A tryptophan in one of the target's helices sits among other aromatic side chains at the site this nanobody covers. The target is an EF-hand domain-containing protein from Dinophyceae, possibly a single domain of it.

Target sequence: MGAKHGKPADAKKMLAAIDMDSPDKADKKCDEMFAKFDKDKSGKLTGAEFDALLKEVVGYAKAEFATKFPEGSPYGDDMLNEWVKAWLDPDGNGCDKEEMKTGIKFIVNYND

Starting nanobody: EVQLVESGGGLVQAGGSLRLSCVASGIPINRLALAWYRQPPGNERDWVATIVARLTDYADSVKGRFTVSRDNAKNTLYLQMNSLEPEDTATYYCWDFMFQIWGQGTLVTVSS

Computed backbone of the complex, before any changes:
Amino acid sequence: MGAKHGKPADAKKMLAAIDMDSPDKADKKCDEMFAKFDKDKSGKLTGAEFDALLKEVVGYAKAEFATKFPEGSPYGDDMLNEWVKAWLDPDGNGCDKEEMKTGIKFIVNYND
Amino acid sequence: EVQLVESGGGLVQAGGSLRLSCVASGIPINRLALAWYRQPPGNERDWVATIVARLTDYADSVKGRFTVSRDNAKNTLYLQMNSLEPEDTATYYCWDFMFQIWGQGTLVTVSS
């Protein structure tokens, strides 16, 4: 019995689960996350602040992966962590709020 | 829009090697959670390999023979297939988890 991987996850469904499935909701949620994690109010998350944001977003992604891959995900925890990190900090210079909003809106506005 | 296009398939003798390519467009490939799947004639699509960032994972049937890699500058995913067996005959597809997008596939035929 080899591992059969389930159907691909729907990125829009993950965004809906965290109330980010429209441009306005994405803006609001990003503002809330930065208010929560951006303690020095620089508009950029690095170090421990970025790690806290990353952990929260990865938590949502893991929940979605568990529903899509009930017998085991082909994406291990390390892979999921690195994938979310690539979206949140594509340049490696820390998570910028406006870059995060742009990335999420790209997913939200993508045609099925 | 995000698209994936596979190439590099063909006829190869058992024991031979072949490298498949999957070119992504519409988004930097490092933001994608990519995998290779294959569909043997008359059968379902089976997972082959996954790559996220520098992390990789493989189906047991191809471990040690296949290597997945990515070239971000060329926006291209590769599958290096060595020690090919007739059972590797299939249409090979690249796939992205985020957008649930399949390429059109590239046929690999391994003759004995």

All structures and binding effects here are computed and await experimental testing. Numbering is sequential along each chain rather than by an antibody scheme, and every substitution is in the binder.

Initially, the binder's CDR1 lies against target Trp83 and Trp87, and CDR2 against Tyr75, Met79 and Glu82. CDR3 spans the target's N-terminal segment and a hydrophobic surface including Phe65, Trp83 and Phe106. This design is the first lead.

## Design 1

A33V+T56Y+I101V is predicted to be harmful. Binder Ala33 in CDR1 packs against target Tyr75 and Trp83, while positions 56 and 101 only graze the target. Valine may crowd those rings, but the variant yields no reliable pose and the substitutions cannot be separated.

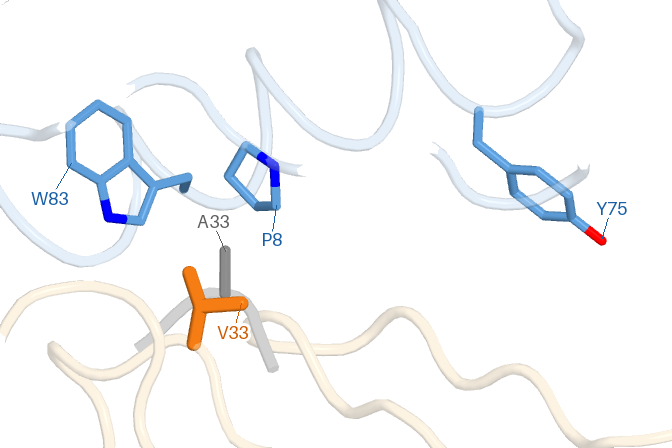
A33V is shown near target Tyr75 and Trp83, with the old side chain gray, the new one orange and target residues blue. Here and below, any dashes link polar atoms that lie close in one sampled model; the text counts only contacts that most of the models share.

## Design 2

A53G+I101R comes out ahead in the prediction and becomes the current lead. In CDR3, binder Ile101 only brushes target Tyr110, whereas arginine hydrogen-bonds to it and forms a salt bridge with Asp112. Gly53 in CDR2 gives up packing on target Glu82, but the pose shifts and binder Arg54 gains a backbone hydrogen bond there. Either substitution could be responsible.

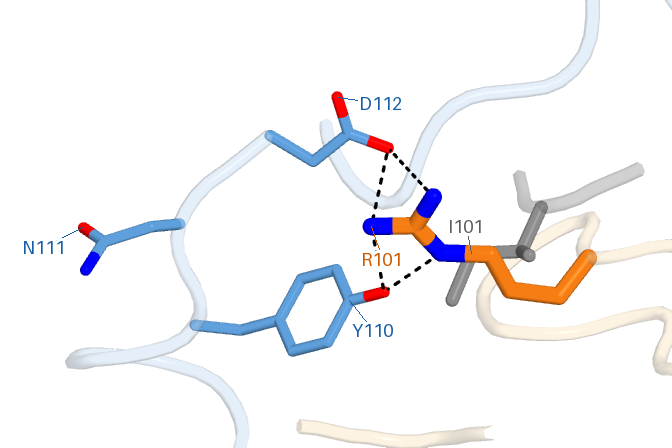
I101R is shown with target Tyr110, Asn111 and Asp112.

## Design 3

With I27N, predicted binding is weaker. Binder Ile27 in CDR1 rests on target Trp87 and Phe106, and the asparagine variant has no dependable pose. A polar amide is probably a poor replacement for a hydrocarbon against these rings.

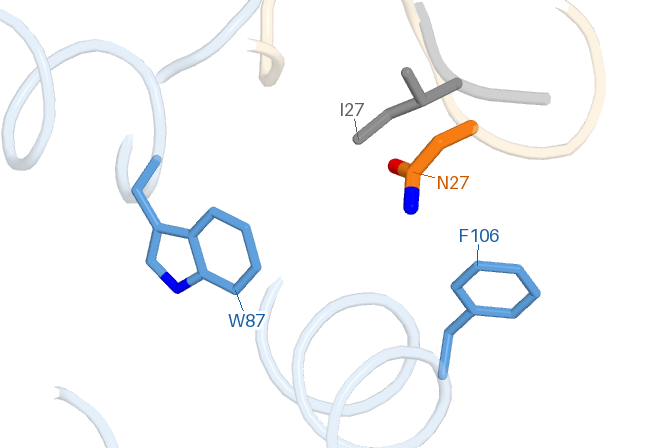
I27N is shown with target Trp87 and Phe106.

## Design 4

G26P+F99W is predicted to be harmless but no improvement, and is not retained. In CDR3, Trp99 trades phenylalanine's contact with target Phe106 for Trp87 and Ile107, while keeping Tyr110. Pro26 in CDR1 also packs on Tyr110. The shifted pose costs binder Val2 its packing and Arg101 its hydrogen bond, so gains and losses may cancel.

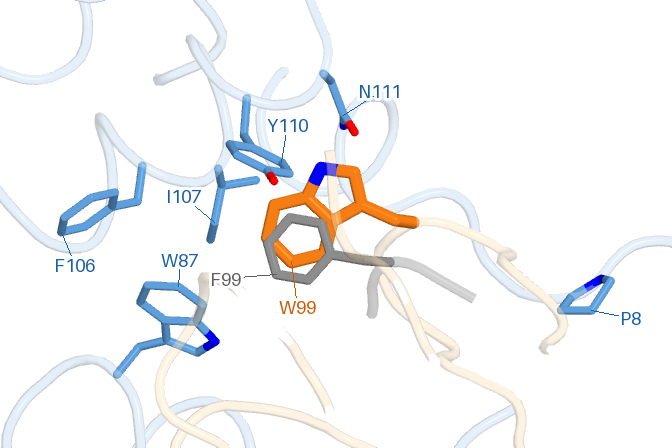
F99W is shown with target Trp87, Phe106, Ile107 and Tyr110.

## Design 5

T50L+F99I comes out behind in the prediction. In the current lead, binder Thr50 in CDR2 packs on target Met79, and Phe99 on Phe106 and Tyr110. Losing the aromatic ring may matter, as may leucine's bulk, but no reliable pose is available to distinguish them.

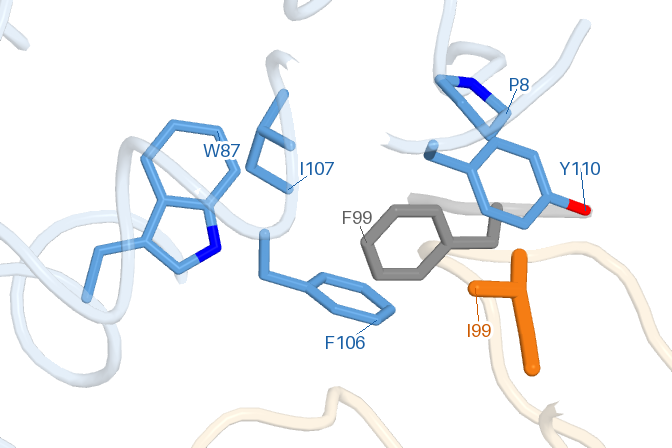
F99I is shown near target Phe106, Ile107 and Tyr110.

## Design 6

R101L makes predicted binding much stronger, and this design becomes the current lead. Arginine's bonds to target Tyr110 and Asp112 disappear, and leucine packs on Gly6 instead. Binder Trp95, Phe97 and Met98 gain packing on target Phe69, Leu80 and Pro8, respectively, although contacts with Phe106 and Glu82 are lost. Leucine seems to let CDR3 settle against the N-terminal segment, outweighing a salt bridge that probably competes with water.

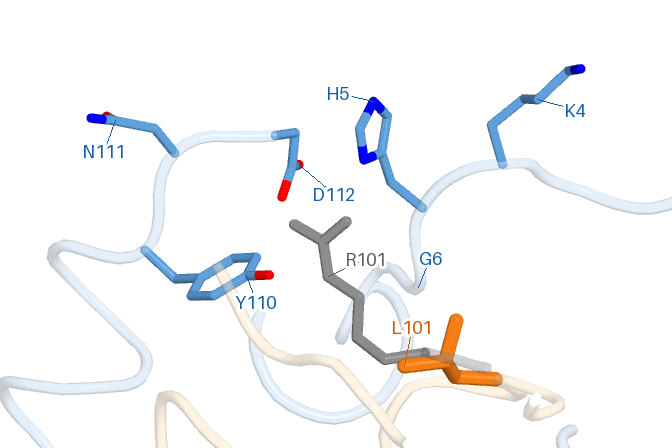
R101L is shown with target Lys4, His5, Gly6, Tyr110 and Asp112.

## Design 7

N30A+F97N is predicted to be very harmful. Binder Phe97 in CDR3 packs among target Phe65, Thr67, Phe69, Leu80 and Trp83, whereas asparagine merely skims Phe69 and Tyr75. Ala30 in CDR1 also loses a hydrogen bond to the backbone of target Pro90. Emptying the hydrophobic pocket is the likelier cost, though it is not isolated.

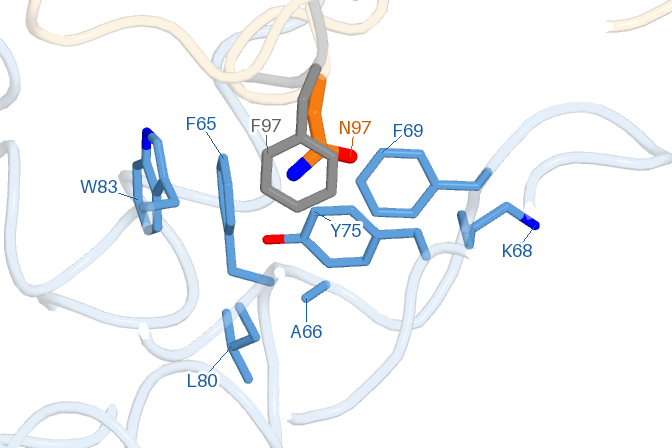
F97N is shown with target Phe65, Phe69, Tyr75, Leu80 and Trp83.

## Design 8

N30A+T56N+F97N comes out behind the current lead in the prediction, though less severely than design 7. The Pro90 hydrogen bond is again missing, but binder Asn97 retains packing on target Phe69 and Trp83. The added T56N in CDR2 appears to soften the loss, which its faint contact with target Met79 does not explain.

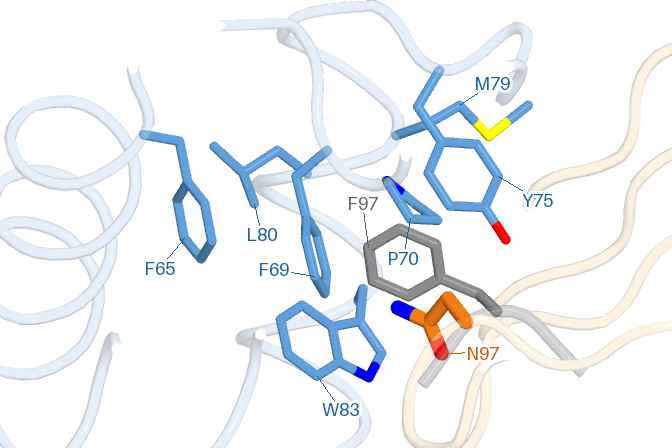
F97N is shown with target Phe65, Phe69, Leu80 and Trp83.

## Design 9

Predicted binding is much weaker with R31I+G53A+L101I, and no credible pose emerges. Binder Arg31 in CDR1 packs on target Trp87 and Pro90 and makes a backbone hydrogen bond to Trp83, an arrangement that branched isoleucine may disturb. The other substitutions undo the changes carried forward so far, so they may explain much of the loss.

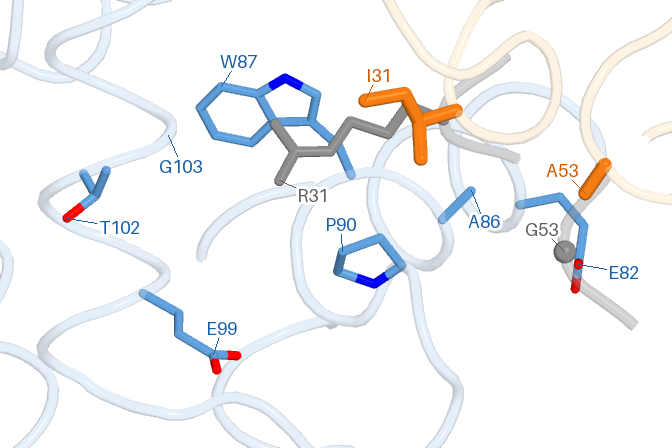
R31I and G53A are shown near target Glu82, Ala86, Trp87 and Pro90.

## Design 10

R54K+D57K, both in CDR2, leaves predicted binding about the same and is not kept. Binder Asp57 hydrogen-bonds to and packs on target Tyr75, while lysine instead forms a salt bridge with Asp78 and packs on Met79. Position 54 stays peripheral. Lost packing by binder Trp95 and Trp102 may offset the new charge pair.

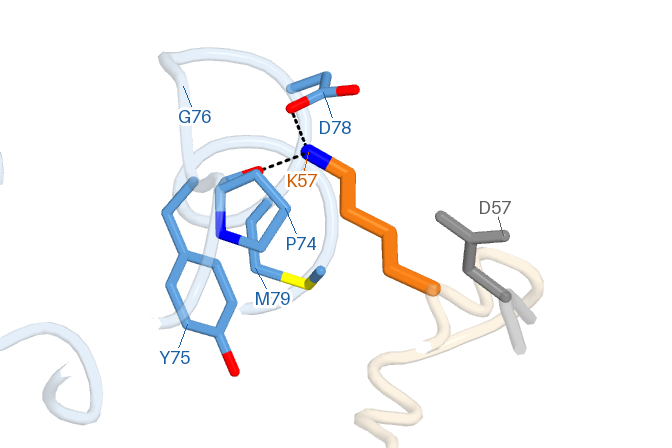
D57K is shown with target Tyr75, Asp78 and Met79.

## Design 11

L34Y+D57H falls far behind in the prediction, with no trustworthy pose. Histidine replaces the binder aspartate that bonds to target Tyr75. Binder Leu34 in CDR1 has no steady target contact, so tyrosine there might act by disturbing the nanobody's own packing.

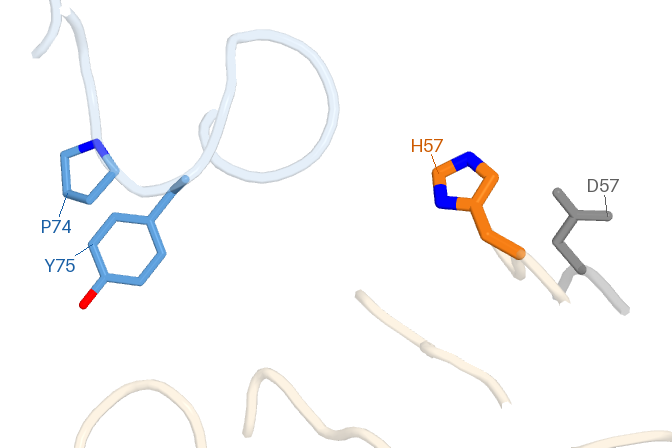
D57H is shown near target Pro74 and Tyr75.

## Design 12

D57S+F97D is predicted to be strongly harmful. Binder Ser57 loses the hydrogen bond to target Tyr75. Asp97 makes one to that residue, but surrenders phenylalanine's hydrophobic packing, and the pose shifts. As with asparagine, the pocket probably cannot repay the cost of taking a polar group out of water.

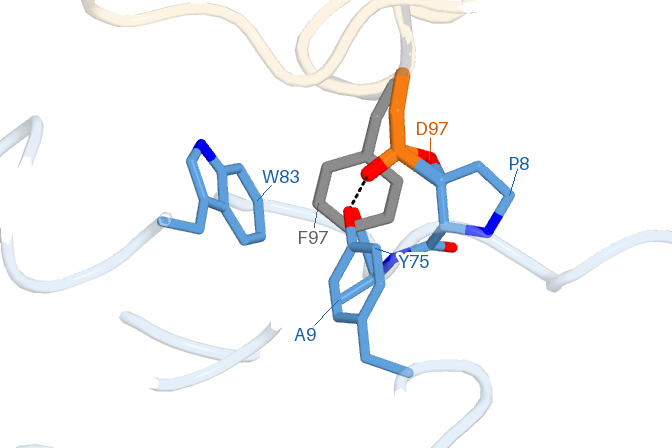
F97D is shown near target Tyr75 and Trp83, with the old binder laid onto the new pose.

## Design 13

For D57W+L101Q, predicted binding is weaker. Binder Trp57 exchanges the Tyr75 hydrogen bond for packing on target Pro74 and Met79. Gln101 leaves target Gly6 and only brushes Tyr110. The CDR3 contacts gained in design 6 vanish too, suggesting that leucine supports them.

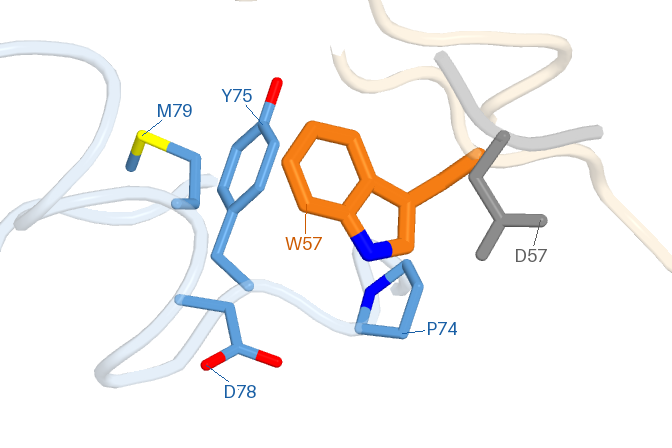
D57W is shown with target Pro74, Tyr75, Asp78 and Met79.

## Design 14

N30V+T50I+D57K is predicted to be helpful and becomes the current lead. Binder Thr50 only grazes target Phe69, whereas Ile50 packs on Pro74 and Tyr75. Lys57 leaves Tyr75, hydrogen-bonds to the Pro74 backbone and pairs with Asp78. Val30 gives up the bond to target Pro90, which is evidently dispensable here. Since D57K brings no net gain in design 10, lysine may work best alongside Ile50, though no substitution is isolated.

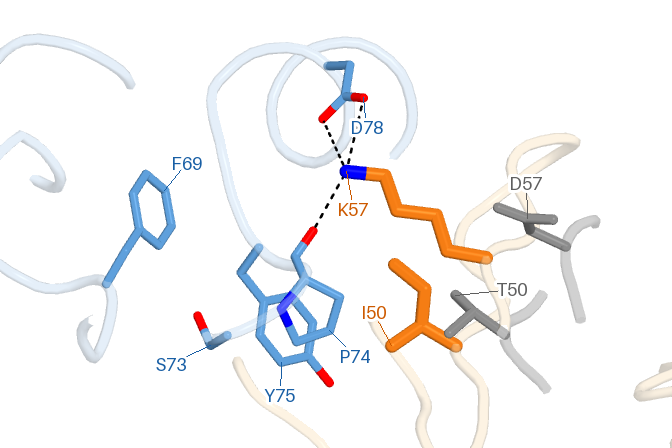
D57K and T50I are shown with target Pro74, Tyr75 and Asp78.

## Design 15

L34Y+L101Y comes out behind in the prediction. Binder Leu101, now packed on target Lys4 and His5, gives way to a tyrosine that hydrogen-bonds to Tyr110, and binder Glu1 loses its hold on His5. Position 34 only brushes target Tyr75 either way. Releasing the N-terminal segment again seems costly, although Tyr34 may contribute.

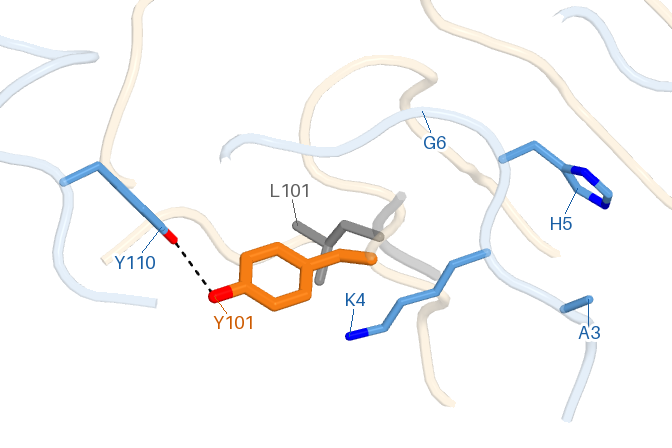
L101Y is shown with target Lys4, His5, Gly6 and Tyr110.

## Design 16

V30L+L32G, both in CDR1, is predicted to be harmful. Binder Leu30 packs on target Pro90 more fully than valine, and position 32 remains marginal to Trp83. Despite gains elsewhere, binder Ile27 loses target Trp87, and backbone hydrogen bonds to Glu82 and Lys7 disappear. Glycine may loosen the loop, but the local contacts do not explain the result.

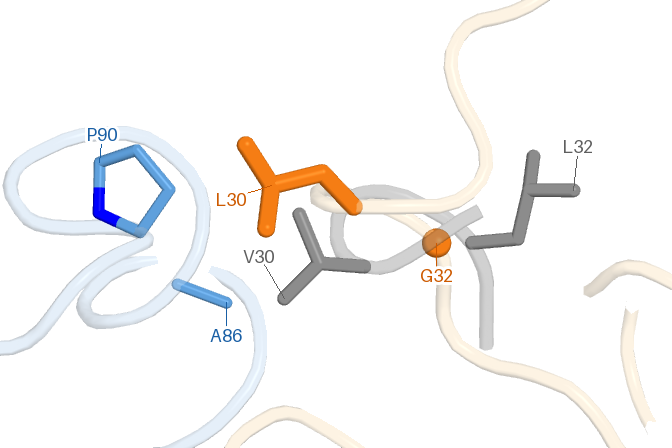
V30L and L32G are shown near target Ala86 and Pro90.

## Design 17

W95Y+F99S gives much weaker predicted binding. In CDR3, binder Trp95 packs on target Tyr75, while Phe99 packs on Gly6, Lys7, Pro8 and Tyr110 and pairs its backbone with Lys7. Neither replacement keeps a steady contact, and the pose shifts. The smaller side chains probably leave these surfaces uncovered.

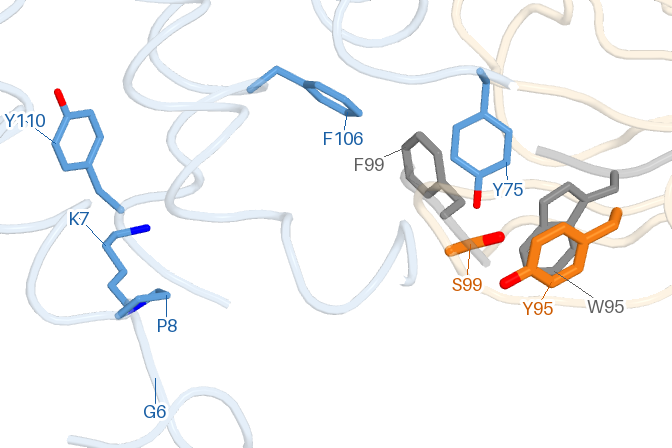
F99S and W95Y are shown with target Lys7, Pro8, Tyr75 and Tyr110.

## The final design and what the target favors

Design 14 is the best overall, with a confidently modelled interface and much stronger predicted binding than the start. It carries N30V+T50I+A53G+D57K+I101L.

Final sequence: EVQLVESGGGLVQAGGSLRLSCVASGIPIVRLALAWYRQPPGNERDWVAIIVGRLTKYADSVKGRFTVSRDNAKNTLYLQMNSLEPEDTATYYCWDFMFQLWGQGTLVTVSS

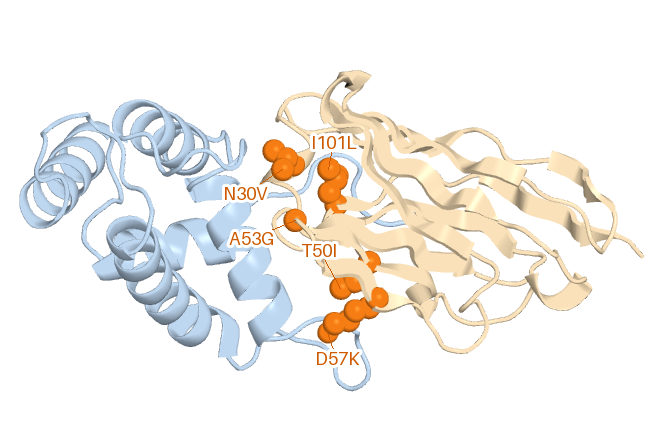
The whole final complex shows the target in pale blue, the binder in pale orange and side chains that differ from the start as orange spheres.

The predictions favor a largely hydrophobic CDR3: Trp95 on target Tyr75, Phe97 among Phe65, Phe69, Tyr75 and Met79, and Met98 against Trp83 and Trp87. Binder position 99 suits a large aromatic ring near target Tyr110. Leucine at 101, against the target's N-terminal segment, is the clearest single gain.

In CDR1, they favor hydrophobic Ile27 on target Trp87 and Phe106, with Arg31 and small Ala33 retained beside Trp83. In CDR2, they favor Ile50 on target Pro74 and Tyr75, combined with Lys57 reaching Asp78.

They argue against polar replacements at binder positions 27, 97 and 99, and against exchanging Leu101's packing for polar bonds to target Tyr110. Only the preferences at 27 and 101 rest on single substitutions, so the others are less certain.